Engineer: The target is 2-amino-4-hydroxy-6-hydroxymethyldihydropteridine diphosphokinase from Actinomycetes.

Target sequence: MTNVPNPNVVDADTLTGDLRPLRRTAFALGSNLGDRLEFLQAAVDTLTDSSEIVAVAVSPVYESEPVDAPSDSPKFLNAVLVVDTTLSPRSLMERAQSTESAYGRTRDVPNGPRTLDIDVLAVGDVTADDEDLRVPHPRLAERAFVLIPWADVDPEFRIPGLGRVLDLSSAVDATGVRRLEESLEFPA

Starting minibinder sequence: QFELRDLYEAVVAVVRELREAGVKLTQADALEILREILQFFRENGGYSPGSPEARALRARLAAAR

Here is the predicted structure of the unmutated complex.
């Protein structure tokens, strides 16, 4: 057998033979300042506002304790957005950064709090490890606030070099991560 | 609820059927077919290829091309 099925990528011979492949891509969304749910919703809407991106799933919203922060630090809201896209990993990183910048101006101070954090978790089966482009995200295996919502919507996704989201989420310490009743709306 | 693997299997099956029927598909067609099948899954809770609803969807996708 010369081809092993890849659940992260639509079959290029069938769908993308003479076209760019469709790659399953996951974004981690986080906010710990301001109207946190509104910022997460803005991220979903802005990230998916492209003819080359199809929104596939939006996870439940979780609240998490900030890691490595003083005990009185604001809690995060977290969610995962799953899309299918023909955009390159670099274009997806740039899109994430541009979206963060659009909503990061609650206070304009150096090293100030961020209203919106967006990480590109994985792009299909792509691996890249440059200083300014790392996919899969280097610390995702340690992050319950990413793995738990991701497993809610795409448990069978195989992270290159790490295995299934479901398996990683089952192994991670979920202390301080709590599912909320509030939810995000699936983009139009 | 539906699994994303089932979505991809449906998309691949539809694209294959259209290409075998001689339809030329663009990148935009592939993305729109995915979008339409995803909406079908969300509205119907899944995709049964032999159902009247799925057959109507495939006919509509073919006619639009």
């Amino acid at each position: 057998m010369t081809n092993v099925p890849n659940p992260n990528v639509v079959d290029a011979d069938t769908l993308t033979g003479d076209l760019r492949p469709l790659r399953r891509t996951a974004f981690a969304l986080g906010s710990n300042l301001g109207d946190r749910l509104e910022f997460l919703q803005a991220a979903v809407d802005t990230l998916t506002d492209s003819s080359e991106i199809v929104a596939v799933a939006v996870s439940p919203v979780y609240e998490s304790e900030p890691v490595d922060a003083p005990s009185d630090s604001p809690k995060f809201l977290n969610a995962v957005l799953v899309v299918d896209t023909t955009l390159s990993p670099r274009s997806l990183m740039e899109r994430a950064q541009s979206t963060e910048s659009a909503y990061g101006r609650t206070r304009d101070v150096p090293n100030g709090p961020r209203t919106l954090d967006i990480d590109v978790l994985a792009v299909g089966d792509v691996t890249a490890d440059d200083e300014d482009l790392r996919v899969p995200h280097p610390r995702l295996a340690e992050r319950a606030f990413v793995l738990i919502p991701w497993a809610d919507v795409d448990p069978e996704f195989r992270i290159p070099g790490l295995g299934r989201v479901l398996d990683l989420s089952s192994a991670v310490d979920a202390t301080g991560v709590r599912r909320l009743e509030e939810s995000l709306e699936f983009p139009a | 609820q539906f699994e994303l693997r089932d979505l991809y299997e449906a998309v691949v099956a539809v694209v294959r059927e259209l290409r075998e029927a001689g339809v030329k598909l663009t990148q935009a067609d592939a993305l729109e077919i995915l979008r339409e099948i995803l909406q079908f899954f969300r509205e119907n809770g899944g995709y049964s290829p032999g159902s009247p609803e799925a057959r109507a969807l495939r006919a509509r996708l073919a006619a639009a091309r």

Analyst: All structures and binding outcomes here are computed predictions, not measurements.

Engineer: Binder Val15, in the first helix, packs against the target's Thr14 and Leu15. Would V15Q tighten or loosen the grip on the target?

Analyst: Loosen it, by prediction. The design has no reliable docked position. A polar amide is probably a poor substitute for valine beside the target's leucine.

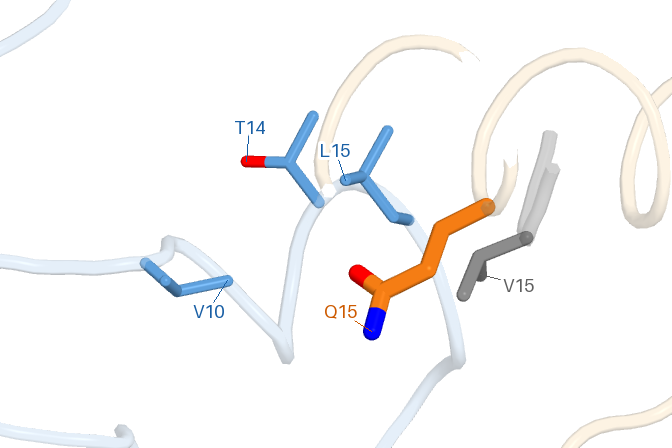
V15Q near target Val10, Thr14 and Leu15, with the old side chain gray, the new one orange and target residues blue. These views use one predicted model apiece and draw its polar contacts as dashes; the description keeps to bonds found in a majority of the models.

Engineer: Binder Val11, in the same helix, only grazes target Leu15. Estimate whether V11L improves, impairs, or maintains binding.

Analyst: Likely maintains, in the model. The leucine brushes target Val10 and Leu22, and a little packing appears elsewhere, including binder Tyr8 against target Pro7. The longer side chain seems to fit without gaining much purchase, and the parent sequence stays.

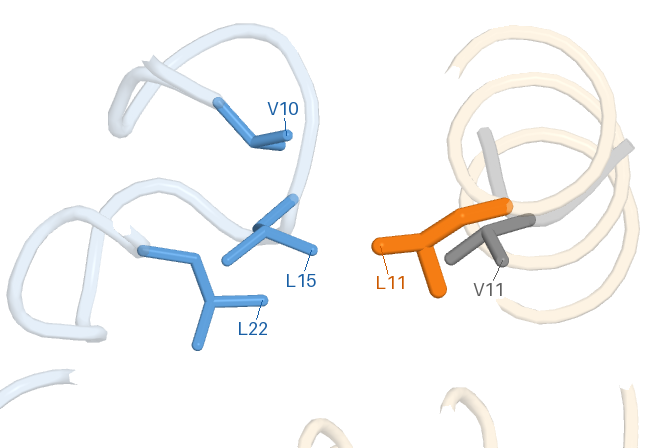
V11L with target Val10, Leu15 and Leu22.

Engineer: Binder Arg19, further along that helix, hydrogen-bonds to the backbone of target Thr14 and Leu15 and packs against Leu15. Tell me what R19T does to affinity for the target.

Analyst: Lowers it, as predicted by a complex whose arrangement becomes uncertain. Threonine is presumably too short to reach those backbone groups.

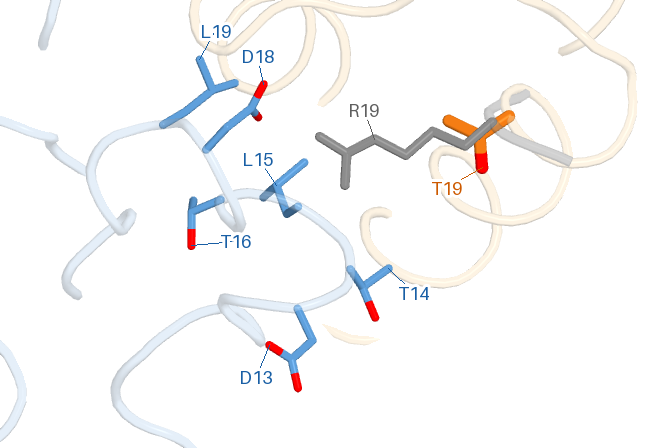
R19T, overlaid on the parent's pose, with target Thr14, Leu15, Thr16 and their neighbors.

Engineer: Binder Arg42, in the second helix, lies against target Phe186. Does R42A compromise binding relative to the parent sequence?

Analyst: Yes, it is predicted to compromise it. No convincing binding mode emerges. Arginine can lay its long chain and flat, charged tip along an aromatic ring, which a methyl group is unlikely to replace.

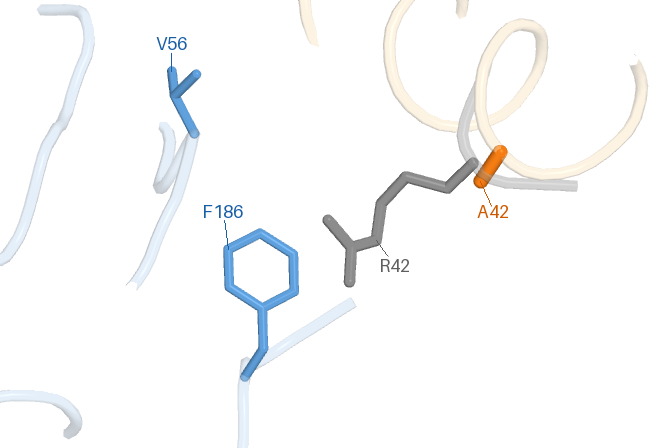
R42A with target Val56 and Phe186.

Engineer: Binder Leu4, early in the first helix, contacts target Arg24, Val56 and Asp154. Can L4Q be regarded as beneficial for engagement of the target?

Analyst: No, it is computed to be about inconsequential, so Leu4 stays. Glutamine still packs against Arg24 and hydrogen-bonds to target Asn8 and the Pro7 backbone, while binder Tyr8 rearranges its contacts. The new polar bonds may offset the lost packing on Val56 and Asp154.

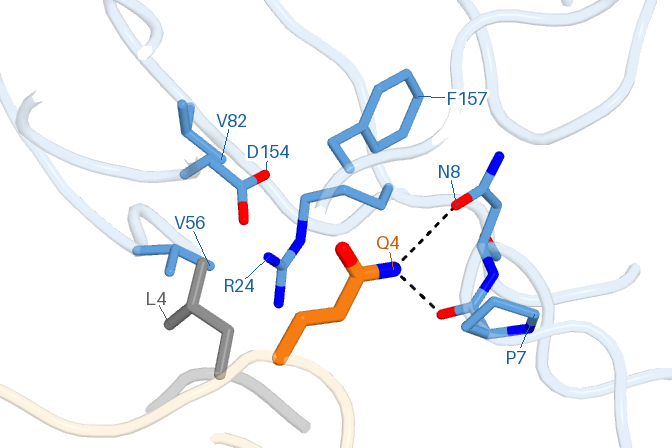
L4Q with target residues including Pro7, Asn8, Arg24, Val56 and Asp154.

Engineer: Binder Arg35, in the second helix, hydrogen-bonds to the backbone of Ile53 on a target strand. Label the R35K variant as gain, loss, or neutral with respect to binding.

Analyst: A predicted loss, with no dependable placement of the binder. Lysine keeps the positive charge, so arginine's reach and its spread of hydrogen-bond donors may be what matters.

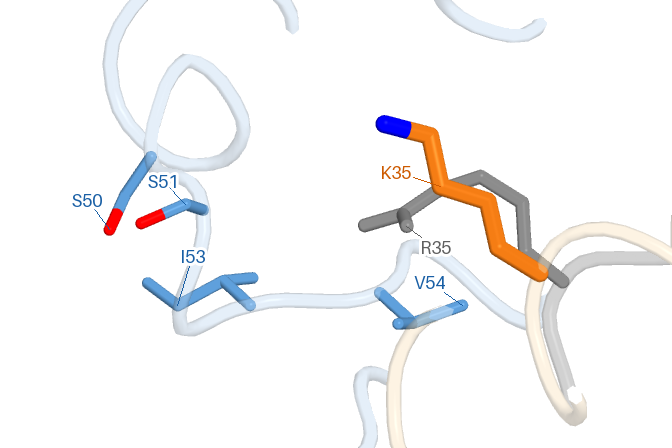
R35K with target Ser50, Ser51, Ile53 and Val54.

Engineer: Back at binder Arg42, which rests on target Phe186, would R42V tighten or loosen the grip?

Analyst: Loosen it, the prediction says, and the docking is again uncertain. Valine offers more hydrophobic surface than alanine, but both are short and uncharged, which suggests the ring needs arginine's length or its charged tip.

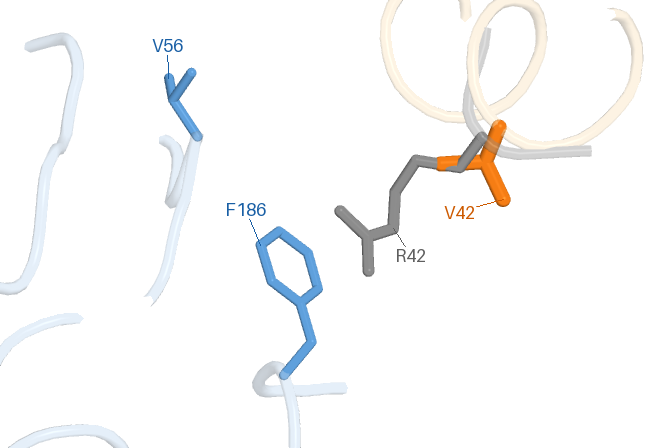
R42V, overlaid on the parent's pose, with target Val56 and Phe186.

Engineer: Binder Val12, in the first helix, touches target Thr14. Estimate whether V12F improves, impairs, or maintains binding.

Analyst: Likely impairs, since the model finds no trustworthy pose. An aromatic ring may be too bulky where the helix meets this stretch of the target.

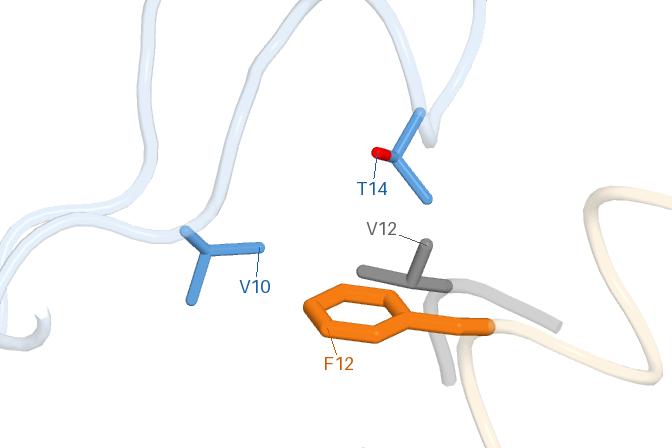
V12F with target Val10 and Thr14.

Engineer: Take binder Arg35 again, with its hydrogen bond to the target's Ile53 backbone. Tell me what R35N does to affinity.

Analyst: Lowers the predicted affinity, leaving the binder's position unresolved. Asparagine can donate hydrogen bonds but is much shorter. Together with lysine, it suggests that neither polarity nor charge alone replaces arginine here.

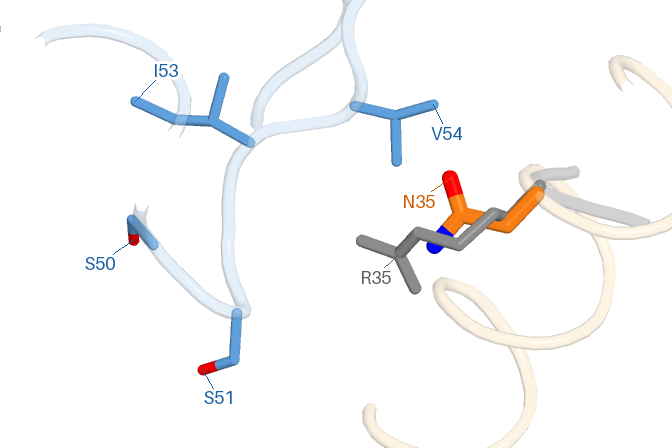
R35N, overlaid on the parent's pose, with target Ser50, Ser51, Ile53 and Val54.

Engineer: Binder Leu4 sits against target Arg24, Val56 and Asp154. Does L4G compromise binding relative to the parent sequence?

Analyst: Yes, it compromises modelled binding, and no clear docking remains. Since glutamine is tolerated, the position seems to need a side chain of some size, though not necessarily a hydrophobic one. Glycine may also loosen the start of the helix.

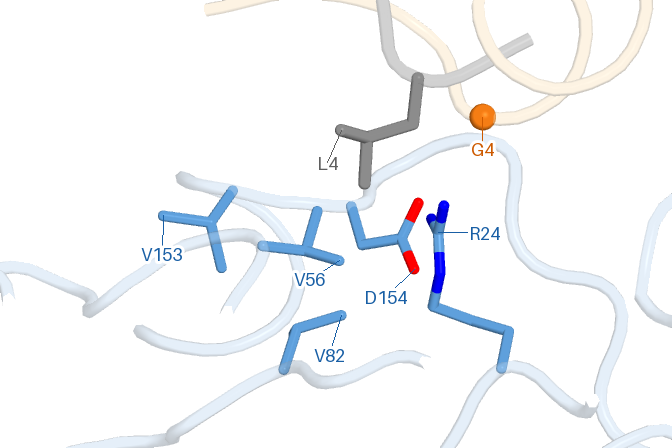
L4G with target Arg24, Val56, Val82, Val153 and Asp154.

Engineer: Binder Ala30, in the second helix, packs against target Leu15. Can A30L be regarded as beneficial for engagement of the target?

Analyst: Yes, it is predicted to be highly beneficial, and this design becomes the parent sequence. Leu30 contacts the same Leu15. Binder Tyr8 gains packing on target Asn8, Val9 and Leu22 but loses a hydrogen bond to Arg24, and binder Leu31 leaves target Leu22. Leucine plausibly fills space that alanine leaves open, though the contacts alone don't explain so large a gain.

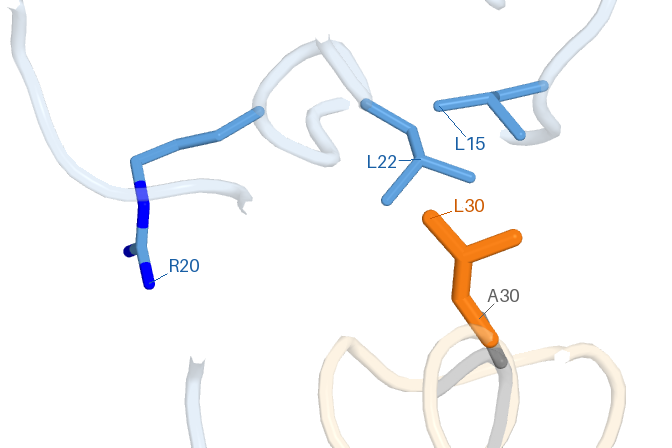
A30L with target Leu15, Arg20 and Leu22.

Engineer: Binder Leu38, in the second helix, makes only glancing contact with the target strand at Val54, Ala55 and Val56. Label L38E, on the new parent sequence, as gain, loss, or neutral.

Analyst: A large predicted loss. Glutamate packs against Val56, and binder Leu30 picks up target Leu22, but more contact need not mean a better fit. A carboxylate on this nonpolar patch probably gives up water without finding a charged partner.

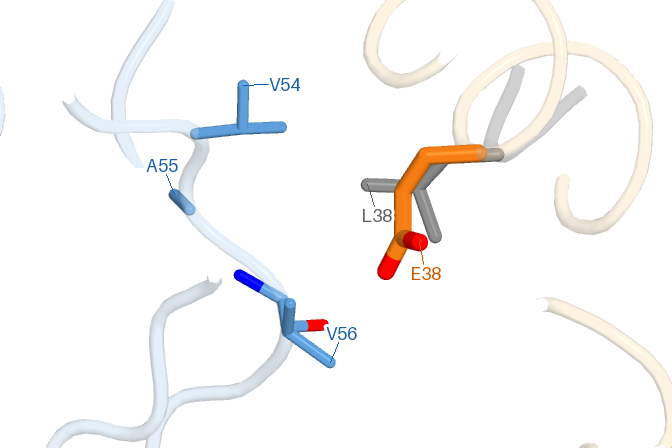
L38E with target Val54, Ala55 and Val56.

Engineer: With that same binder Leu38 skimming target Val54 through Val56, would L38V tighten or loosen the grip?

Analyst: Tighten it, according to the prediction, so L38V joins A30L in the parent sequence. Valine packs against target Val56 and Phe186. Binder Leu30 and Leu31 both gain contact with target Leu22, while binder Tyr8 loses it. A compact hydrophobic side chain may let the second helix settle more snugly.

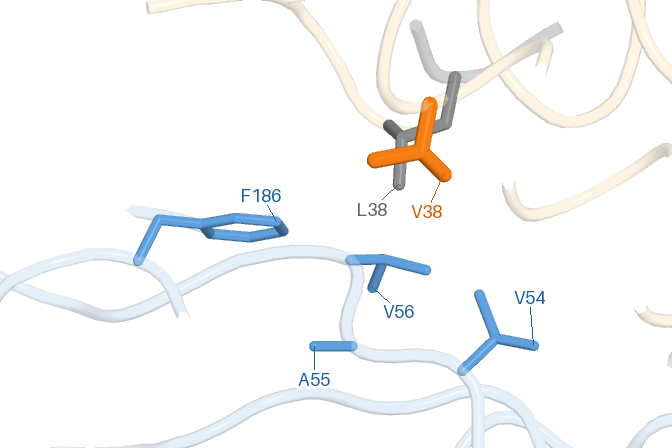
L38V with target Val54, Ala55, Val56 and Phe186.

Engineer: Binder Leu25, in the loop between the first two helices, scarcely reaches target Leu19. Estimate whether L25I improves, impairs, or maintains binding.

Analyst: Likely maintains predicted binding, so the parent sequence is unchanged. Isoleucine is just as marginal against Leu19, and binder Val38 slips off target Val56. Branching seems to matter little at this edge.

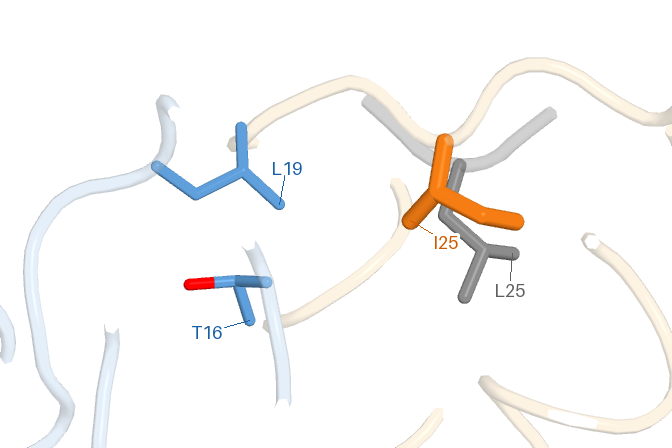
L25I with target Thr16 and Leu19.

Engineer: Binder Val38 rests on target Val56 and Phe186. Tell me what V38W does to affinity for the target.

Analyst: Lowers it in the model, so valine stays. Tryptophan packs against Val56 and hydrogen-bonds to the Ala55 backbone, but loses Phe186. Binder Tyr8 gains contacts, yet binder Val15 loses its packing on target Leu15, Arg19 its bond to that residue's backbone, and Leu30 its contact with target Leu22. The big ring may shift the whole binder, which fits a preference for something small and nonpolar here.

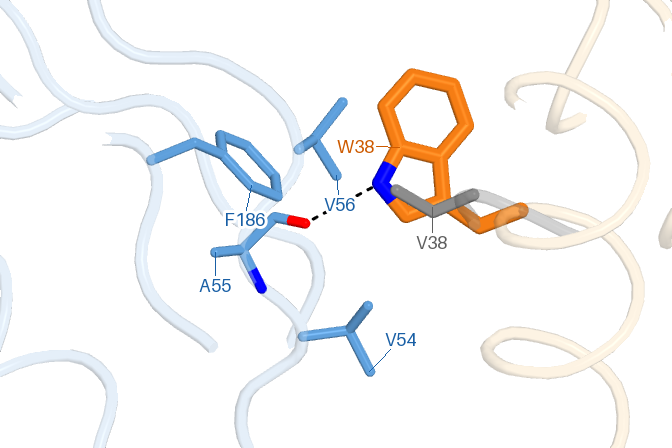
V38W with target Val54, Ala55, Val56 and Phe186.

Engineer: Binder Glu3, in the loop before the first helix, has no persistent contact with the target. Does E3D compromise binding relative to the parent sequence?

Analyst: No, it's a predicted improvement, and it is carried forward. Aspartate makes no lasting target contact either, but binder Arg5 now packs against target Glu156 and forms a salt bridge with it. Binder Tyr8 loses target Val9, and binder Val38 loses target Val56. The effect looks indirect: aspartate often caps the start of a helix and might help position Arg5.

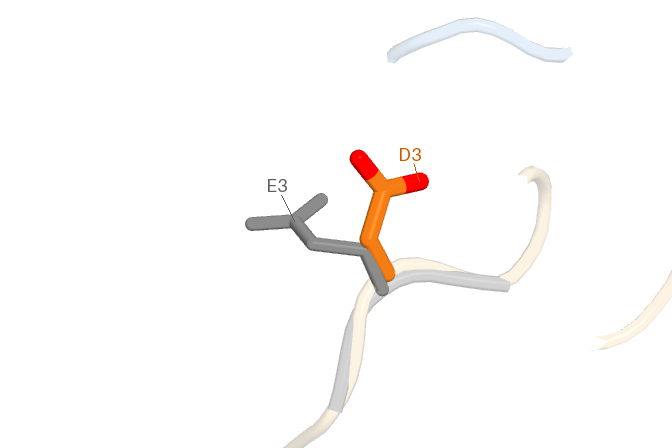
E3D, with no target residue close enough to be drawn.

Engineer: Which design is best overall?

Analyst: The one with E3D+A30L+L38V. It is predicted to bind far better than the starting design, with a confidently modelled interface.

Final sequence: QFDLRDLYEAVVAVVRELREAGVKLTQADLLEILREIVQFFRENGGYSPGSPEARALRARLAAAR

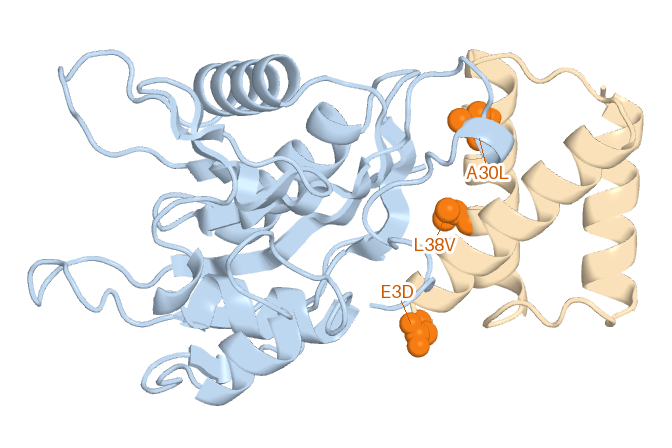
The whole final complex, with the target pale blue, the binder pale orange and the side chains that differ from the start as orange spheres.

Engineer: What does this target want from a binder?

Analyst: The predictions favor two helices that combine well-sized hydrophobic side chains with long arginines. Binder Val12 and Val15 cover target Leu15, while binder Leu30, Leu31 and Leu34 gather around target Leu22. Leucine is strongly preferred to alanine at binder position 30, and position 38 does best with compact valine beside target Phe186.

They also favor keeping binder Arg19 for the target's Leu15 backbone, Arg35 for the backbone of Ser50, Ser51 and Ile53, and Arg42 for Phe186. At the binder's N-terminal end, position 4 takes leucine or glutamine, and Asp3 comes with a salt bridge from Arg5 to target Glu156. Binder Tyr8 and Gln27 also touch the target, but their preferences are untested. Positions 11 and 25 tolerate the conservative swaps tried.

On the binder, the predictions argue against shortening those three arginines at 19, 35 and 42, even to lysine at 35. They also disfavor glycine at 4, a polar amide at 15, large rings at 12 or 38, and especially a negative charge at 38.